Minibinder changes against an ArsR-family regulator

A phenylalanine on one of the target's helices anchored this site, with side chains from two binder helices gathered around it. The target was an ArsR-family DNA-binding transcriptional regulator from Streptosporangiales, and the binder was an 83-residue miniprotein. All structures and binding effects described here were computed, and none was measured in the laboratory.

Target sequence: MVTGRTFEALAHERRRQVLRILRTHDQLSAGEIAAHLSISRPTLSGHLNVLKDADLIVGERDGTTIWYRLNTSVMEDVLYLVFDLMSKEHTAVTRVEPLPCDRGASVPEAV

Starting binder: SLFWRKVLKRFKENPKIVERAIEVFEELGNKKLVKLFKKAMKAAEKDDVKEFEKLMKKISKEAKKDPDIQIMIDTFIISLLPN

Backbone model:
Amino acid sequence: MVTGRTFEALAHERRRQVLRILRTHDQLSAGEIAAHLSISRPTLSGHLNVLKDADLIVGERDGTTIWYRLNTSVMEDVLYLVFDLMSKEHTAVTRVEPLPCDRGASVPEAV
Amino acid sequence: SLFWRKVLKRFKENPKIVERAIEVFEELGNKKLVKLFKKAMKAAEKDDVKEFEKLMKKISKEAKKDPDIQIMIDTFIISLLPN
Repeated sequence: MVTGRTFEALAHERRRQVLRILRTHDQLSAGEIAAHLSISRPTLSGHLNVLKDADLIVGERDGTTIWYRLNTSVMEDVLYLVFDLMSKEHTAVTRVEPLPCDRGASVPEAV
Repeated sequence: SLFWRKVLKRFKENPKIVERAIEVFEELGNKKLVKLFKKAMKAAEKDDVKEFEKLMKKISKEAKKDPDIQIMIDTFIISLLPN
């Protein structure tokens, strides 16, 4: 189901920061995102891949630059999914949805 | 700030989404977030961006106490800033 992958992508604070920056700046290159977050390009690349795989961001090539933007068409559905999971978690028995993506840092951040 | 002005505008335009968030916090028993969200709605209705930002910062601080609530609040803010 989509819920596990989508929620896992949102579970890391850095990835939520990427989404917020892309919301406020419309679109940015990877270098610009890395500068805003003060993280290395290799660390960011891992986060961007996770976000792309979850369909939360879109990359569009313009010449030699890939411009990233938030996938706005899914964000309201994602929000209601999060609301539903929180509500069902309160009334339903435990599930694995708060399953962390294991710290969220798949590569060293200080690269 | 420009960010919170945009969030305030979407708060006003999407009362059903805000009401749904309040319902979830009521179901979770988080009376503090319910109160803060209702105050934020009133500040948004008055276009009081400084008060709205202050309340949203309080909401963010309270959300940090629970990782799942933090995810919900961050997603809520991200979703309210289309375009």

That phenylalanine, F83, was covered by I17, R20, A21 and V24 of binder helix 2 and M72 of helix 5. Further along helix 5, I71, T75 and I78 lay against a largely hydrophobic target surface, bordered by the target's R16, R20 and R23.

1. In silico, L28Q/S79R raised affinity over the starting design. In helix 2, L28 had only grazed target M86, whereas glutamine hydrogen-bonded to its backbone. In helix 5, R79 gave up the serine's hydrogen bond to the target M75 backbone, but still packed against M75 and L79 and reached E76 for a salt bridge. Either new polar contact could explain the gain, and both changes were kept.

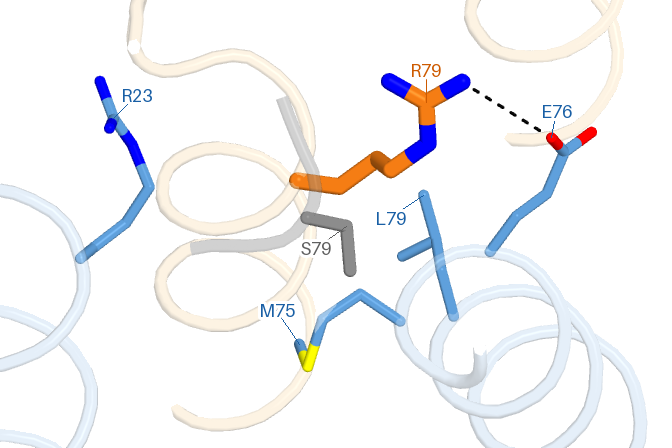
S79R beside target R23, M75, E76 and L79, with the old side chain gray, the new one orange and target residues blue. Here and below, any dashes link polar atoms that lie close in one sampled model; a bond that most other predictions lack is treated as absent in the text.

2. With I17V/T75L, the binder was predicted to bind better than the best design so far. V17 in helix 2 let go of target Y80 but stayed on F83. In helix 5, T75 had touched target V78 and L79, while leucine spanned L10, L79 and V82, a greasy patch that plausibly preferred a larger side chain without a hydroxyl. The pair was carried forward.

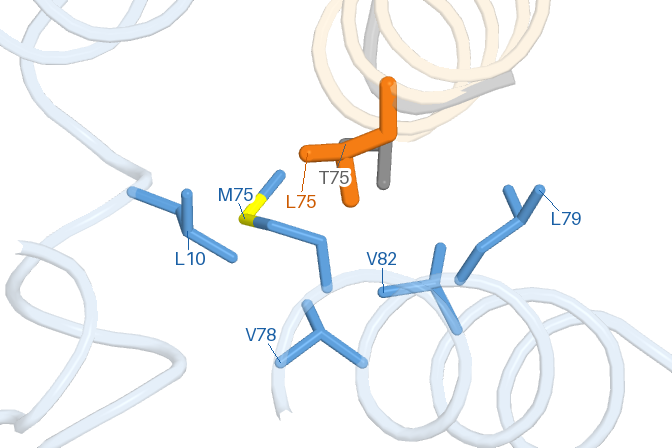
T75L among target L10, M75, V78, L79 and V82.

3. The R20H/D74Q mutant bound far more weakly in the prediction, and could not be placed reliably on the target. Binder R20 had lain against target Y80 and F83 and paired with D84, while binder D74 had paired with target R16 and R20. A shorter, mostly neutral histidine and an uncharged glutamine presumably could not replace those salt bridges. Neither was kept.

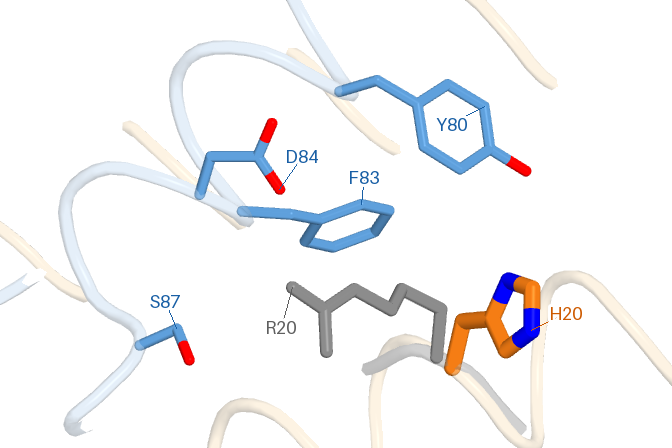
R20H, overlaid on the earlier design's pose, with target Y80, F83, D84 and S87.

4. The computed effect of F76M/L81V was a large reduction in binding, with no trustworthy pose, and the mutant was dropped. L81, in the loop after helix 5, had packed against target R20, R23 and T24, which a shorter, β-branched valine might struggle to reach. F76 had only brushed target L79 and F83, though its ring may have supported the binder's own fold.

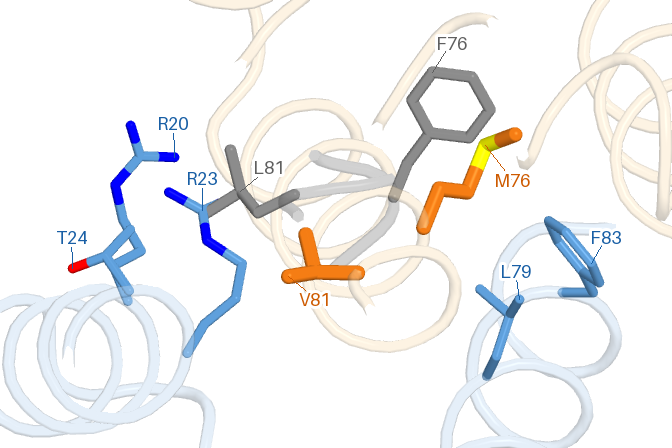
L81V and F76M near target R20, R23, T24, L79 and F83.

5. With E27Q/I78L in place, the modelled binding was much worse. Q27 in helix 2 kept the hydrogen bond to target S87 but lost the backbone hydrogen bond with K88. L78 still met target L19 and R23 but no longer packed on R20. Isoleucine's branching may have fitted there better, although the two changes were not separated. Both were discarded.

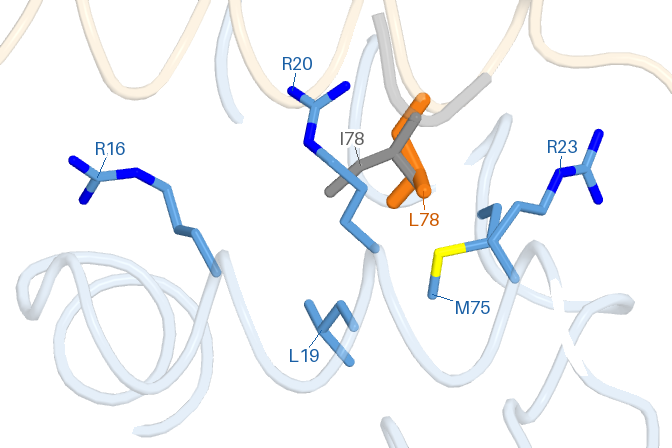
I78L with target R16, L19, R20, R23 and M75.

6. R79F/L81D amounted to a large downgrade in predicted binding and was set aside. Phenylalanine packed against target E76 and L79 but could not form the arginine's salt bridge. D81 touched only target R23, losing R20, T24 and the backbone hydrogen bond, and binder I78 lost its own backbone bond to R23. An acid beside those arginines looked attractive, but they seemed to serve here as a packing surface.

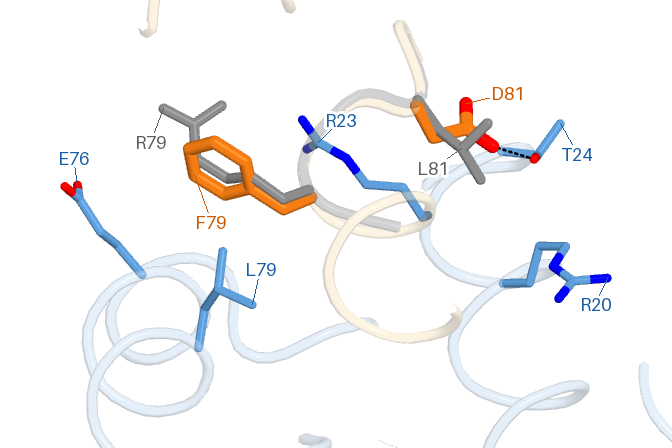
R79F and L81D with target R20, R23, T24, E76 and L79.

7. In silico, E27K raised affinity by a large margin and was adopted. The glutamate had hydrogen-bonded with target S87 and K88, while the lysine merely rested against S87, so the direct contacts did not explain the gain. A positive charge may have suited a stretch of the target that carries D84 and E89, although no new salt bridge appeared.

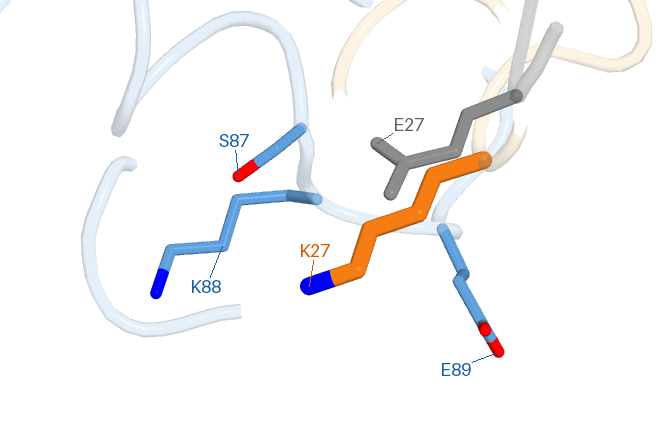
E27K beside target S87, K88 and E89.

8. With D68E, the binder was expected to bind about equally well. In helix 5, D68 had packed against target M86 and V93 and paired with R95, whereas the longer glutamate only skimmed F7 and M86. Those lost contacts, mostly with a target loop, apparently counted for little. The aspartate stayed.

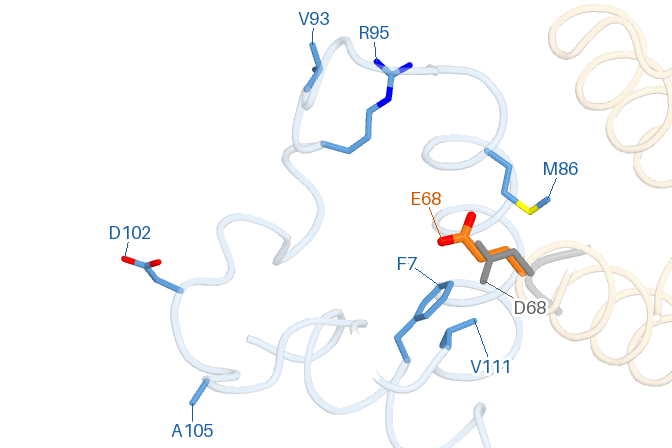
D68E with target F7, M86, V93 and R95 among the surrounding residues.

9. Against the best design so far, K16H/K27E was predicted to bind far more weakly. In helix 2, K16 had made no lasting contact, and histidine just grazed target E76 and Y80. The restored E27 scarcely reached target S87, and binder L75 shifted from target L79 to V78. Both changes removed positive charge facing an acidic helix, a plausible cost, and neither was retained.

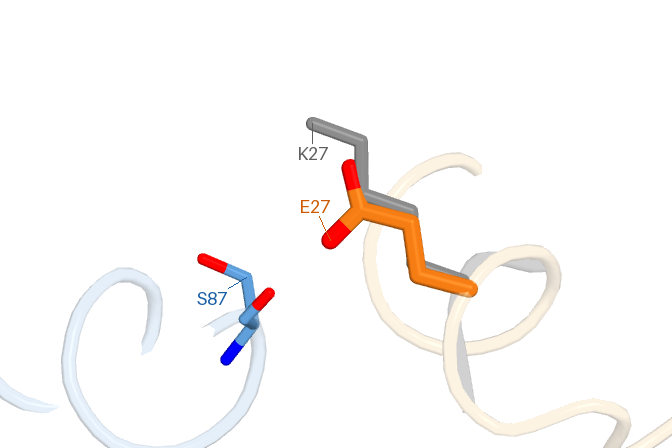
K27E next to target S87.

10. The modelled effect of Q28H/F76H/L81A was a steep loss of binding, with no dependable pose. The changes replaced the glutamine bonded to the target M86 backbone, put a polar ring at 76, and cut away most of the side chain lying on target R20, R23 and T24. Every mutant lacking L81 had fared badly, but always with other changes present. This one was dropped too.

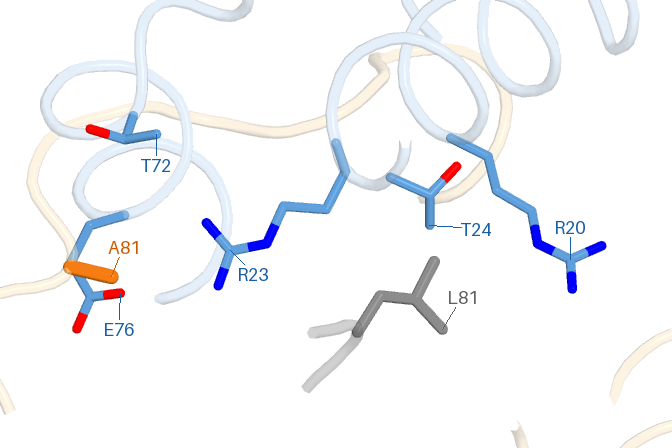
L81A, overlaid on the earlier design's pose, with target R20, R23, T24, T72 and E76.

11. With K9E/K27E/K58Q in place, the target was engaged far less well in the model. Positions 9 and 58, in helices 1 and 4, had no consistent target contact before or after, and E27 again hardly touched target S87. Losing K27 was the likeliest cause, though removing two more lysines may have contributed. The mutant went no further.

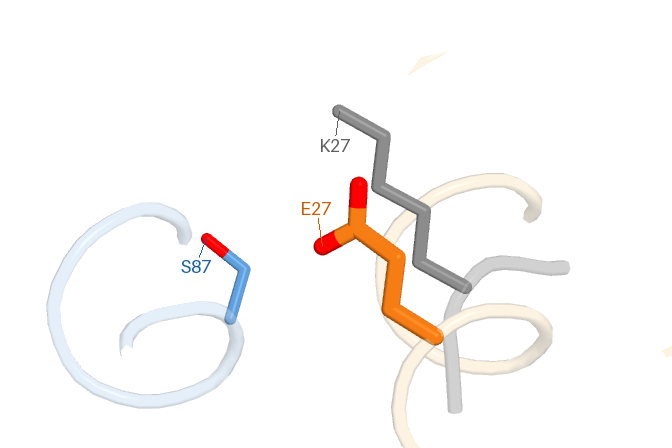
K27E and target S87.

12. E23Q/K27E/Q70A came out as a downgrade to computed binding and was not kept. Position 23 in helix 2 stayed clear of the target, and position 70 in helix 5 grazed target R16 with either side chain. This time E27 regained its hydrogen bonds with target S87 and K88, yet the mutant still trailed, again suggesting that charge mattered more there than those bonds.

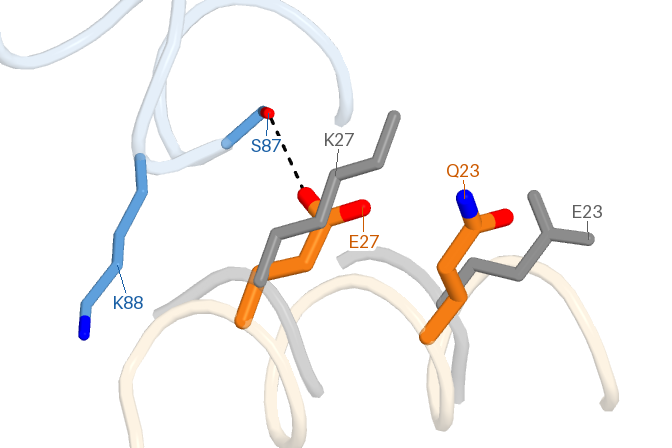
K27E and E23Q with target S87 and K88.

13. In silico, V17I lowered affinity, so valine remained. Both side chains packed against target F83, and the extra methyl group bought no new contact. It may have slightly crowded the ring. This reversal suggested that I17V had contributed to the gain in mutant 2.

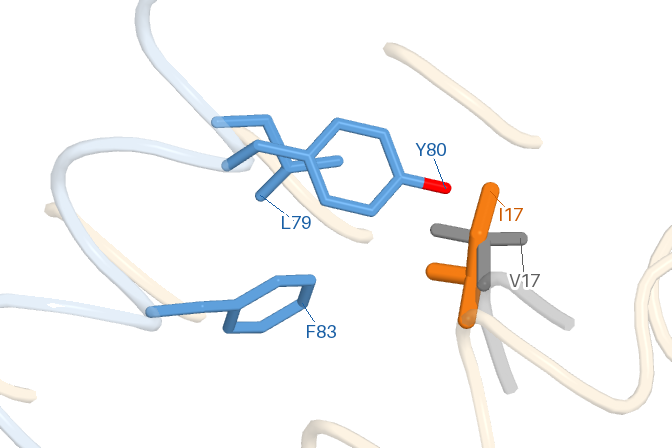
V17I with target L79, Y80 and F83.

14. With A21T/Q70A, the binder was predicted to bind worse, and the pair was rejected. T21 in helix 2 lay against target F83 as alanine had, and position 70 still only brushed target R16. The contacts offered no explanation, but a polar, β-branched residue may have suited both the helix and the aromatic ring less well.

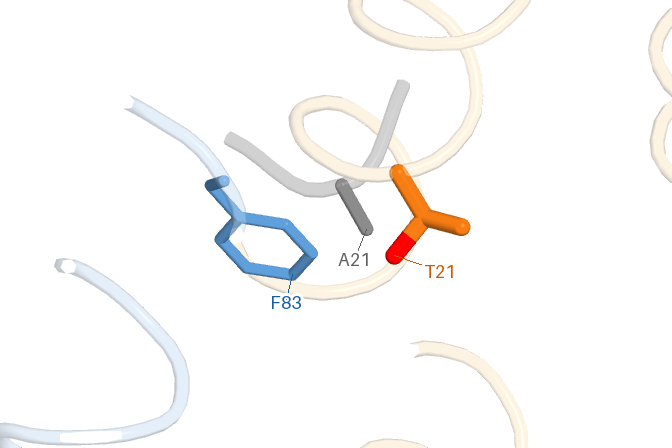
A21T against target F83.

15. The F11V/A21T/Q70A mutant was far weaker in the prediction than the best design so far, and was also rejected. It differed from the previous mutant only by F11V in helix 1, which had no stable target contact. Binder I71 and L75 picked up target A11 and V78, to no evident benefit. The steeper fall suggested that F11 helped hold the binder's own helices together.

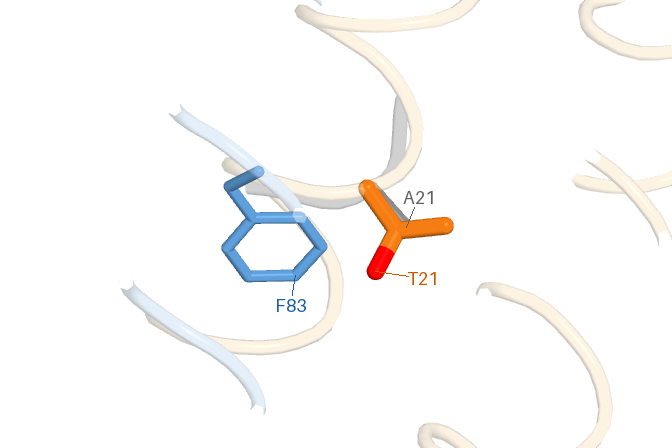
A21T beside target F83.

16. The computed effect of F25L/K61R/Q70A was an improvement, and all three changes were carried forward. Positions 25 and 61, in helices 2 and 4, stayed off the target, and A70 only grazed target R16. Elsewhere, binder K64 gained a salt bridge with target E13, Q28 packed on M86 and D68 on A92, while R79 moved away from the like-charged target R23, losing a backbone hydrogen bond. The binder seemed to have reseated slightly, but no single change could be credited.

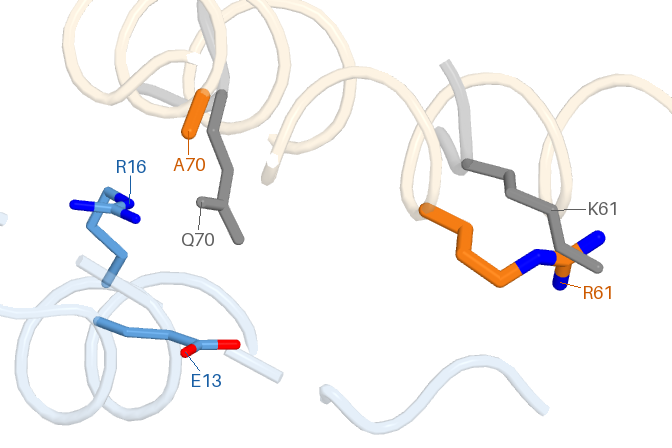
Q70A and K61R with target E13 and R16.

17. With V24I/A70G in place, the modelled binding was worse, and neither change was adopted. I24 in helix 2 added target S87 to the valine's contacts with F83 and M86, but binder Q28 lost its packing on M86. The extra bulk may have nudged that helix outward, or glycine may have loosened helix 5.

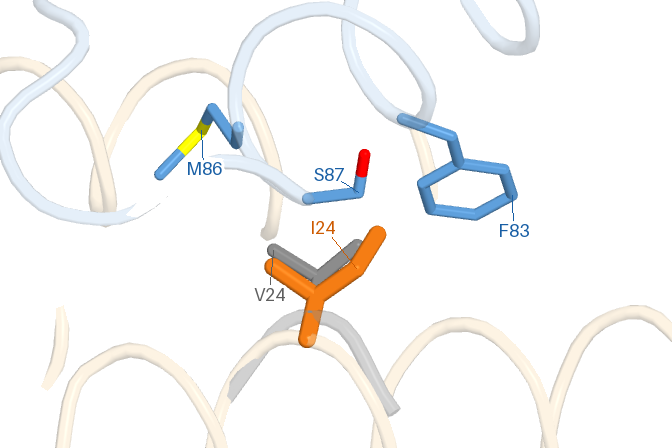
V24I with target F83, M86 and S87.

18. V17Y/N83L proved a large downgrade to predicted binding and was discarded. Tyrosine left target F83 for L79, while the binder's terminal residue packed on target R23 as either asparagine or leucine. Binder D68 also lost its hold on target V93 and T94. As with isoleucine, the inference was that position 17 had little room for anything larger than valine.

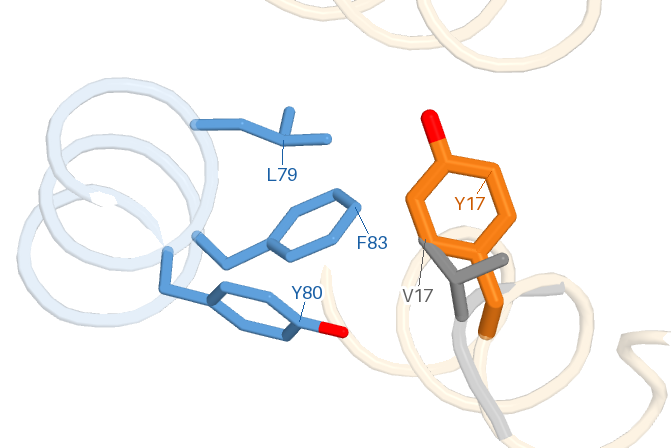
V17Y with target L79, Y80 and F83.

The best design overall was mutant 16, carrying I17V/F25L/E27K/L28Q/K61R/Q70A/T75L/S79R. It had a confidently modelled interface and was predicted to bind far better than the starting design.

Final binder: SLFWRKVLKRFKENPKVVERAIEVLEKQGNKKLVKLFKKAMKAAEKDDVKEFEKLMKKISREAKKDPDIAIMIDLFIIRLLPN

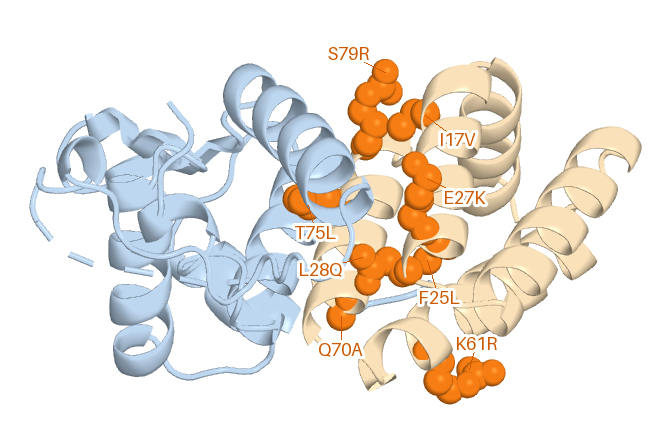
The final complex, with the target pale blue, the binder pale orange and side chains that differ from the start shown as orange spheres.

The predictions favored small hydrophobic side chains around target F83, namely binder V17, A21 and V24, with M72 alongside. They favored larger aliphatic residues along helix 5 and its following loop: I71 and L75 on the target's hydrophobic surface, and I78 and L81 against the stems of its arginines. At the rim they favored complementary charges, with binder R20, K64, D74 and R79 facing target D84, E13, R16/R20 and E76 respectively, and Q28 bonded to the target M86 backbone. The clearest single preference was lysine over glutamate at binder position 27, while most others rested on combined changes. What the predictions argued against was extra bulk near target F83, an acid at binder position 27, loss of the salt bridges, and shrinking binder L81 or F11.